# Side-chain changes in a nanobody against a Pseudomonas DUF465 protein

A helical surface that mixes alanine and leucine with long, charged side chains poses a chemical problem: a binder must cover nonpolar patches without stripping water from charges it cannot pair. The site considered here, on a DUF465 domain-containing protein from Pseudomonas, spans two such helical stretches and the loop between them.

Target sequence: MPVKHDLLADLKLNKEELAQHRSKDPRLHQLLDQYDNVDKEVLAAESALAADGPLRTLKERRLKVKKQIVERLRGL

Starting nanobody (VHH): QVQLVESGGGLVQPGGSLRLSCAASGFTGNFPALNWYRQVPGQGLEWVTSIYFSGSTFYADSVKGRFTVSRDNPKSTVSLQMNSLKPEDTGVYYCMAVTADGKLELHWGQGTQVTVSS

Predicted structure:
Amino acid sequence: MPVKHDLLADLKLNKEELAQHRSKDPRLHQLLDQYDNVDKEVLAAESALAADGPLRTLKERRLKVKKQIVERLRGL
Amino acid sequence: QVQLVESGGGLVQPGGSLRLSCAASGFTGNFPALNWYRQVPGQGLEWVTSIYFSGSTFYADSVKGRFTVSRDNPKSTVSLQMNSLKPEDTGVYYCMAVTADGKLELHWGQGTQVTVSS
Repeated sequence: MPVKHDLLADLKLNKEELAQHRSKDPRLHQLLDQYDNVDKEVLAAESALAADGPLRTLKERRLKVKKQIVERLRGL
Repeated sequence: QVQLVESGGGLVQPGGSLRLSCAASGFTGNFPALNWYRQVPGQGLEWVTSIYFSGSTFYADSVKGRFTVSRDNPKSTVSLQMNSLKPEDTGVYYCMAVTADGKLELHWGQGTQVTVSS
């Protein structure tokens, strides 16, 4: 999925480094699953011709989850 | 292959209630979204409500507070409870599911007629 590639670029990690973090940190594992799910929801909203409100809400949620992932990786 | 079947439509008086169901088959996972649309006579297709895998729900302003969408994931069924029905709610109601099993696909039901008339 191209979103996971974009996320890796934003995190400045390769796949193997992220997998190592994920295996050692159950909370990070949860956040990455949440990111995958909301990303699929954004794609579904874009495909469904929903009103702008649902799409905006889901994109904001995706961004919030991404910020939590970044904070977790930095030890915050 | 994914199949969607709507049910629960009918004739009801203004102020009445109906409960529509959309039953999905041929899909073993959870789809990211299921949507309800309606075709009102003399108008185009109108989005009514959406429910997402996470449980998030969204409603068109015209139905907020009167309609409630819900999902029973074990039964692969989505329900639309319609309360305080008005004549302008009359139309053919369609469910549409988005699947993301490799690629995005849209799947439509056959539609169910809702008529609100005295």

All structures and outcomes are computed, so each verdict reflects a prediction and not an experiment. Numbering is sequential along each chain, and residues belong to the binder unless marked as the target's. Each mutant is made from and compared with the template, the best design so far.

## N35->S and S56->N

In CDR1, N35 only grazes target A48, while S56 in CDR2 hydrogen-bonds to target R61. Against the template, the mutant is predicted to bind more weakly, and it is set aside. It has no reliable pose. A disturbed bond to the arginine is plausible, but neither change is isolated.

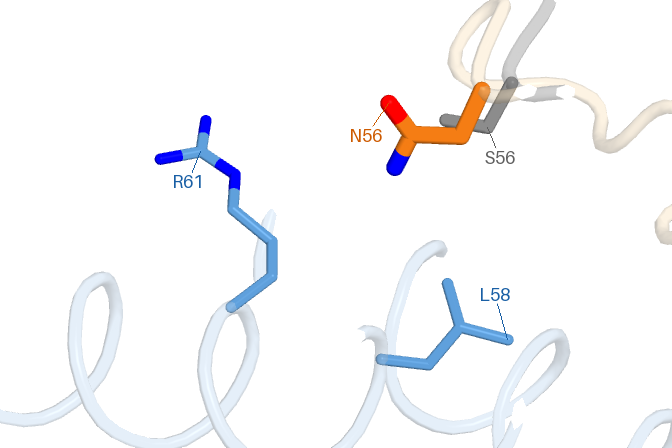
S56->N beside target L58 and R61, with the old side chain gray, the new one orange and target residues blue. In every panel, a dashed line is a polar contact in that particular model; a bond that most other predictions lack is treated as absent in the text.

## Y52->F and V98->P

Y52 in CDR2 lies against target E41, A45 and L58, and V98 in CDR3 covers target A44. Following these changes, predicted binding is reduced, and the template stays. The mutant cannot be placed with confidence. Either the missing hydroxyl or proline's constraint on the backbone could be responsible.

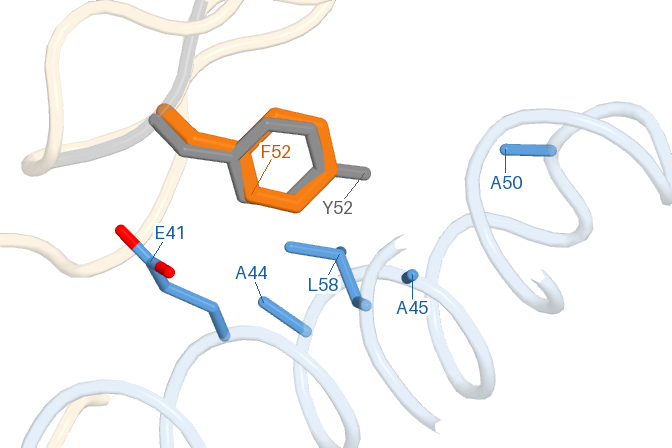
Y52->F with target E41, A44, A45, A50 and L58.

## P32->V

P32 in CDR1 rests on target K40. The mutant shows better predicted binding and becomes the template. V32 keeps that contact and also reaches target E41 and A44. Valine may fit the helix more closely, or removing proline may let the loop settle more favorably.

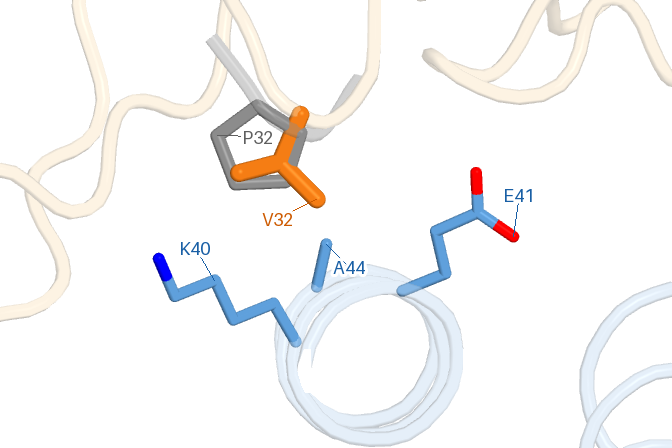
P32->V with target K40, E41 and A44.

## F58->Y

The ring of F58 in CDR2 covers target P54, T57 and L58. Compared with the template, the mutant is expected to bind more weakly, so F58 stays. Y58 retains these contacts and hydrogen-bonds to target R61, while framework W47 gains target G53. The contacts do not explain the loss, though the new bond may not repay the cost of desolvating the hydroxyl.

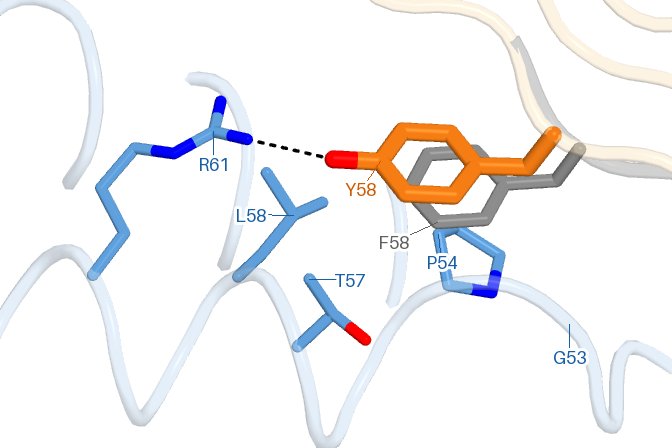
F58->Y with target G53, P54, T57, L58 and R61.

## F58->I

A branched aliphatic chain replaces the ring lying over target P54, T57 and L58. Following this change, predicted binding is greatly reduced, and it is discarded. No trustworthy pose emerges. Hydrophobicity alone seems insufficient here, perhaps because isoleucine lacks the ring's reach and flat face.

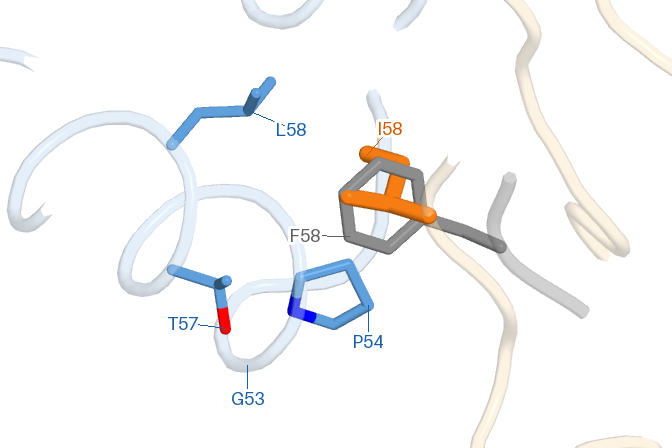
F58->I with target G53, P54, T57 and L58.

## Y52->F

In this template, Y52 touches target E41, A45, P54 and L58. The mutant shows poorer predicted binding and is not kept. F52 loses target P54 while holding the other contacts, which suggests that the hydroxyl helps the side chain span the two helices.

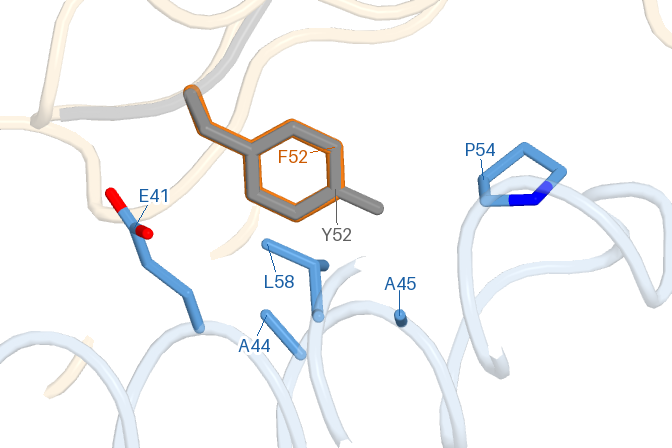
Y52->F with target E41, A44, A45, P54 and L58.

## V32->M

V32 sits against target K40, E41 and A44. Mutant and template are predicted to bind about equally, and valine remains. M32 touches only target K40, while F53 in CDR2 picks up target E41. That contact may compensate, or the absence of proline may matter more than valine's particular fit.

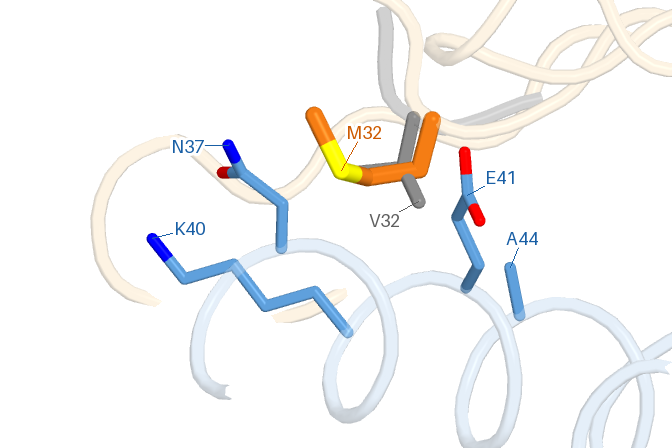
V32->M with target N37, K40, E41 and A44.

## Y52->W and S54->Y

Y52 meets target E41, A45, P54 and L58, and its CDR2 neighbor S54 hydrogen-bonds to target E41 through both backbone and side chain. Following these changes, computed binding falls sharply, and neither is retained. The pose is uncertain. The two larger side chains probably crowd the glutamate, although their effects cannot be separated.

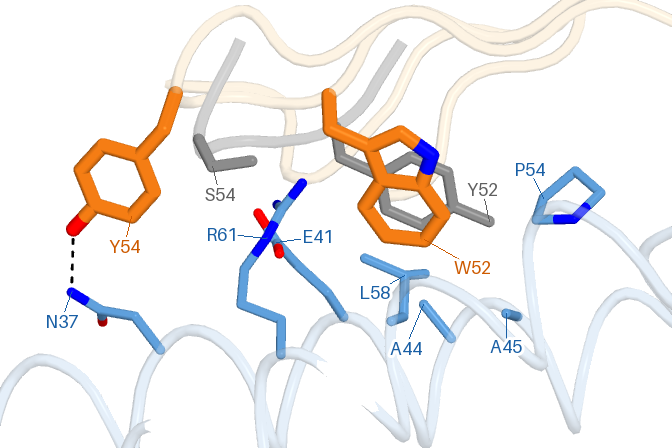
Y52->W and S54->Y with target residues including E41, A45, P54 and L58.

## A33->R and F58->V

A33 in CDR1 lightly brushes target A44, and F58 covers target P54, T57 and L58. The mutant shows far poorer predicted binding and is dropped. It has no dependable placement. Losing the ring could suffice, as with isoleucine, and arginine may also be too large for position 33.

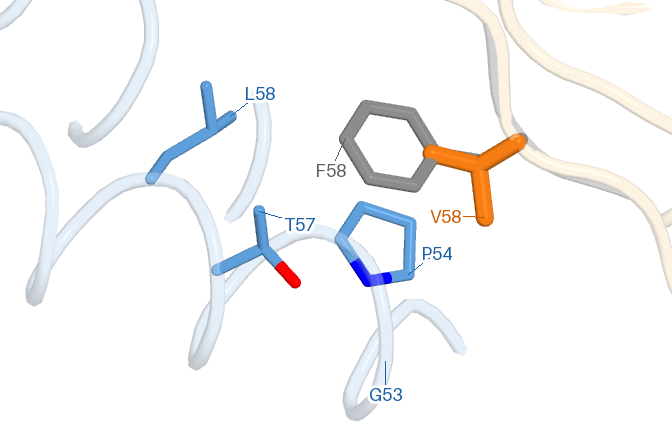
F58->V, laid onto the template's pose, with target G53, P54, T57 and L58.

## A33->V and V98->L

Both original residues face target A44, A33 marginally and V98 closely. Relative to the template, the mutant is predicted to bind much more weakly, so the template stands. Its contacts cannot be assigned reliably. Enlarging both side chains around the same alanine may hold the binder away from the helix.

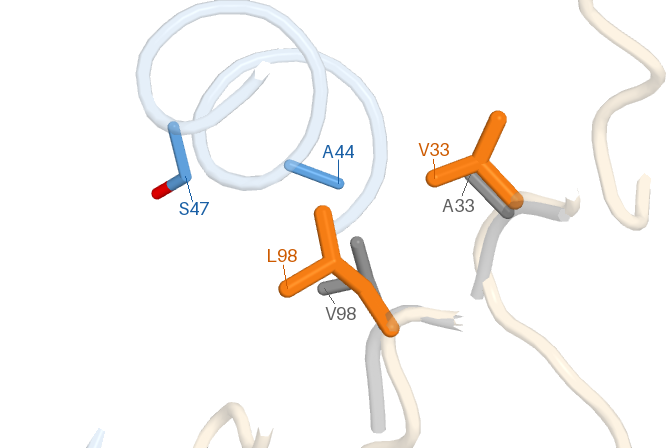
A33->V and V98->L with target A44 and S47.

## S54->N

S54 engages target E41 with backbone and side-chain hydrogen bonds. Following the change, modelled binding is reduced, and serine stays. N54 makes both kinds of bond and also presses against the glutamate, so no lost contact explains the result. The compact hydroxyl may offer better geometry than the longer amide.

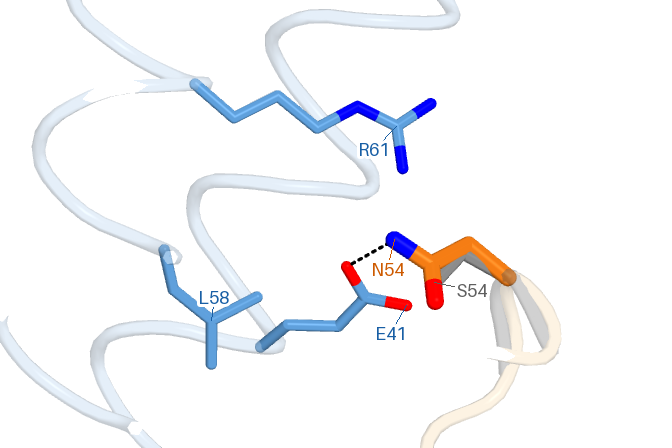
S54->N with target E41, L58 and R61.

## S56->L and A100->V

S56 hydrogen-bonds to target R61, whereas A100 in CDR3 has no persistent contact. The mutant shows better predicted binding, and both changes enter the template. L56 now lies against target R61 and V100 against target K40. Elsewhere, L104 gains target S47 and F58 loses target L58. Arginine and lysine have long aliphatic stems that may suit these nonpolar partners, but neither change can be credited alone.

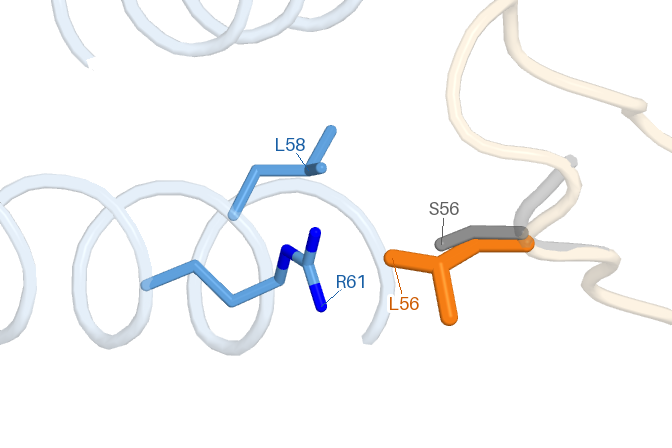
S56->L with target L58 and R61.

## V98->I and L104->P

Within CDR3, V98 contacts target A44, and L104 contacts target L43 and S47. Against the template, the mutant is predicted to bind more tightly, and it takes the template's place. I98 and P104 keep the same partners, leaving the gain unexplained by contacts. Isoleucine may fill space better, or proline may stiffen the loop.

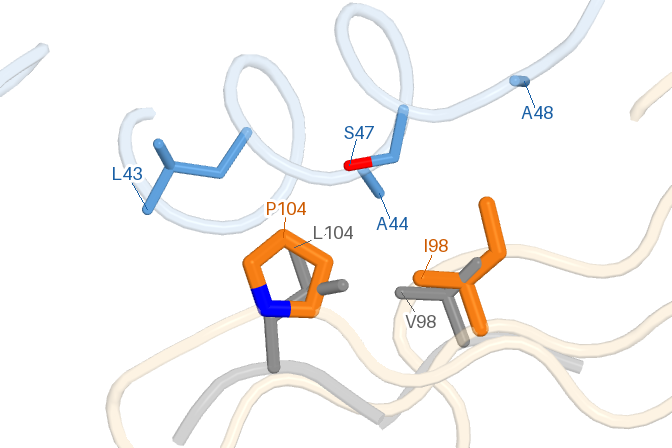
V98->I and L104->P with target L43, A44, S47 and A48.

## P104->Y

P104 rests on target L43 and S47. Following this change, predicted binding is strongly reduced, and proline is retained. Y104 hydrogen-bonds to the backbone of target K40 and touches target L43 and A44. I98 gains target A48, but V100 loses target K40. The large ring may shift CDR3 at a cost that its new bond cannot offset.

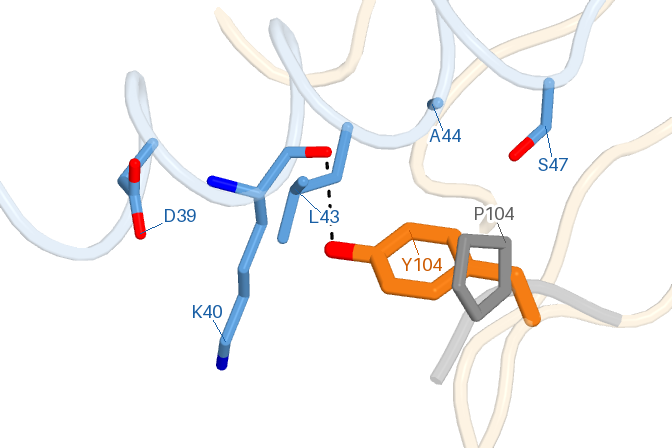
P104->Y with target D39, K40, L43, A44 and S47.

## K103->R and L106->N

In CDR3, K103 makes no lasting contact and L106 just skims target S47. The mutant shows essentially unchanged predicted binding and is not adopted. R103 remains unengaged, while N106 hydrogen-bonds to the backbone and side chain of target S47. I98 gains target A48, but Y52 loses target P54 and P104 loses target L43, so gains and losses may cancel.

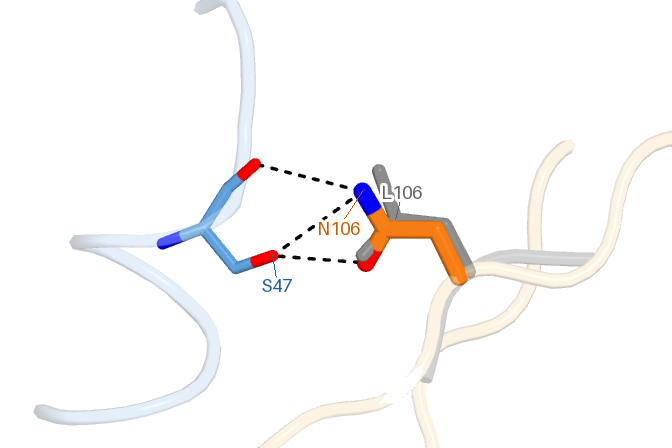
L106->N with target S47.

## Y52->F alongside L56, I98, V100 and P104

Y52 still contacts target E41, A45, P54 and L58. Compared with this template, the mutant is expected to bind more weakly, and tyrosine stays. F52 again fails to reach target P54. The same loss in two backgrounds strengthens the inference that the hydroxyl contributes to the fit.

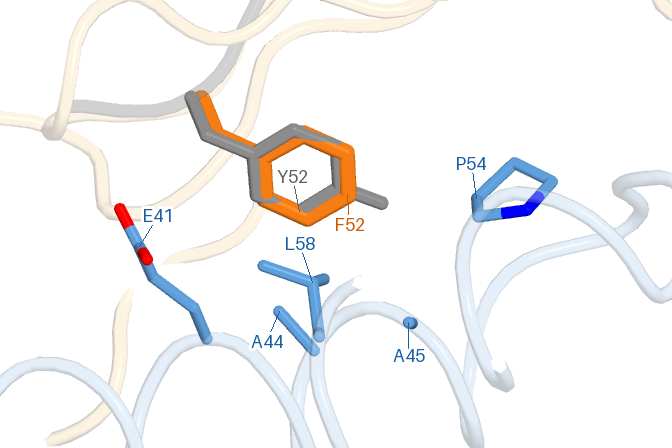
Y52->F among target E41, A44, A45, P54 and L58.

## S54->N alongside L56, I98, V100 and P104

S54 still hydrogen-bonds to target E41 through backbone and side chain. Following the change, computed binding is reduced, and the template is kept. N54 preserves that bonding and leans on target E41 and R61. W47 gains target A51, while Y52 loses target P54. The larger amide may nudge CDR2 out of its preferred geometry.

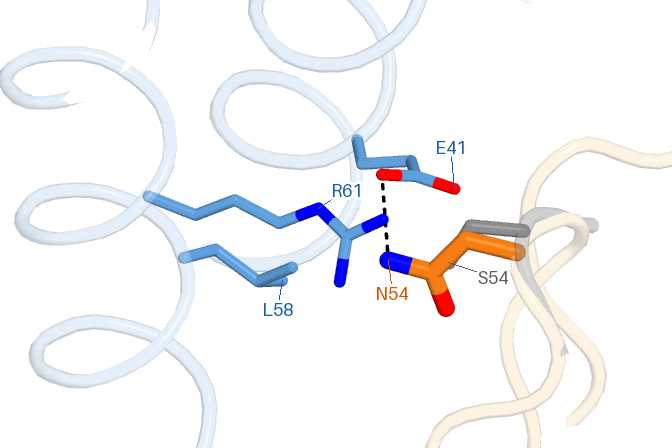
S54->N among target E41, L58 and R61.

## A33->S and F53->Q

A33 makes glancing contact with target A44, and F53 lies against target N37. The mutant shows about the same predicted binding and is not carried forward. S33 stays marginally in touch with target A44, while Q53 only brushes target E41. Unless the changes offset each other, position 33 accepts a small polar residue and the ring at 53 is dispensable.

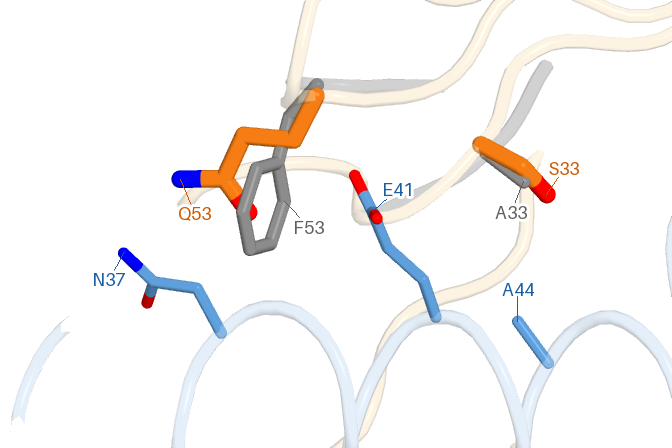
A33->S and F53->Q with target N37, E41 and A44.

## The combined changes: P32->V, S56->L, V98->I, A100->V and L104->P

The best design overall is: QVQLVESGGGLVQPGGSLRLSCAASGFTGNFVALNWYRQVPGQGLEWVTSIYFSGLTFYADSVKGRFTVSRDNPKSTVSLQMNSLKPEDTGVYYCMAITVDGKPELHWGQGTQVTVSS

It is predicted to bind far better than the starting nanobody, with moderate confidence in the modelled interface. The framework also takes part: W47 contacts target P54, and Y37 lies against target L49 and hydrogen-bonds to its backbone.

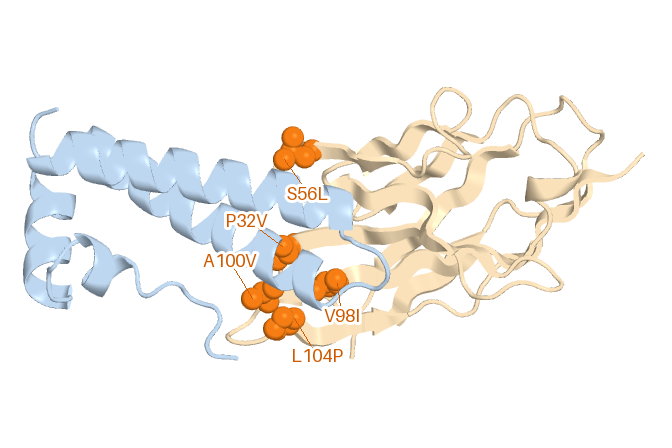
The final complex, with the target pale blue, the binder pale orange and side chains that differ from the start as orange spheres.

## What this target wants from a binder

The predictions favor a CDR2 core of tyrosine at 52 spanning both helices, serine at 54 bonding to target E41, and phenylalanine at 58 covering target P54 and T57. Even conservative replacements at these positions lower predicted binding.

Around that core, they favor nonpolar side chains: valine or methionine over proline at 32, L56 with V100 against target R61 and K40, and I98 with P104 over target L43, A44 and S47. The latter four are supported only as pairs. Positions 53, 103 and 106 appear more tolerant.

The predictions argue against branched aliphatic residues at 58 and tyrosine at 104. On the weaker evidence of paired changes, they also disfavor bulkier aromatics at 52 and 54, residues larger than serine at 33, and proline or leucine at 98. An added hydrogen bond is not sufficient reason for a change, since the mutants that gain such bonds at 58, 104 and 106 show no improvement in predicted binding.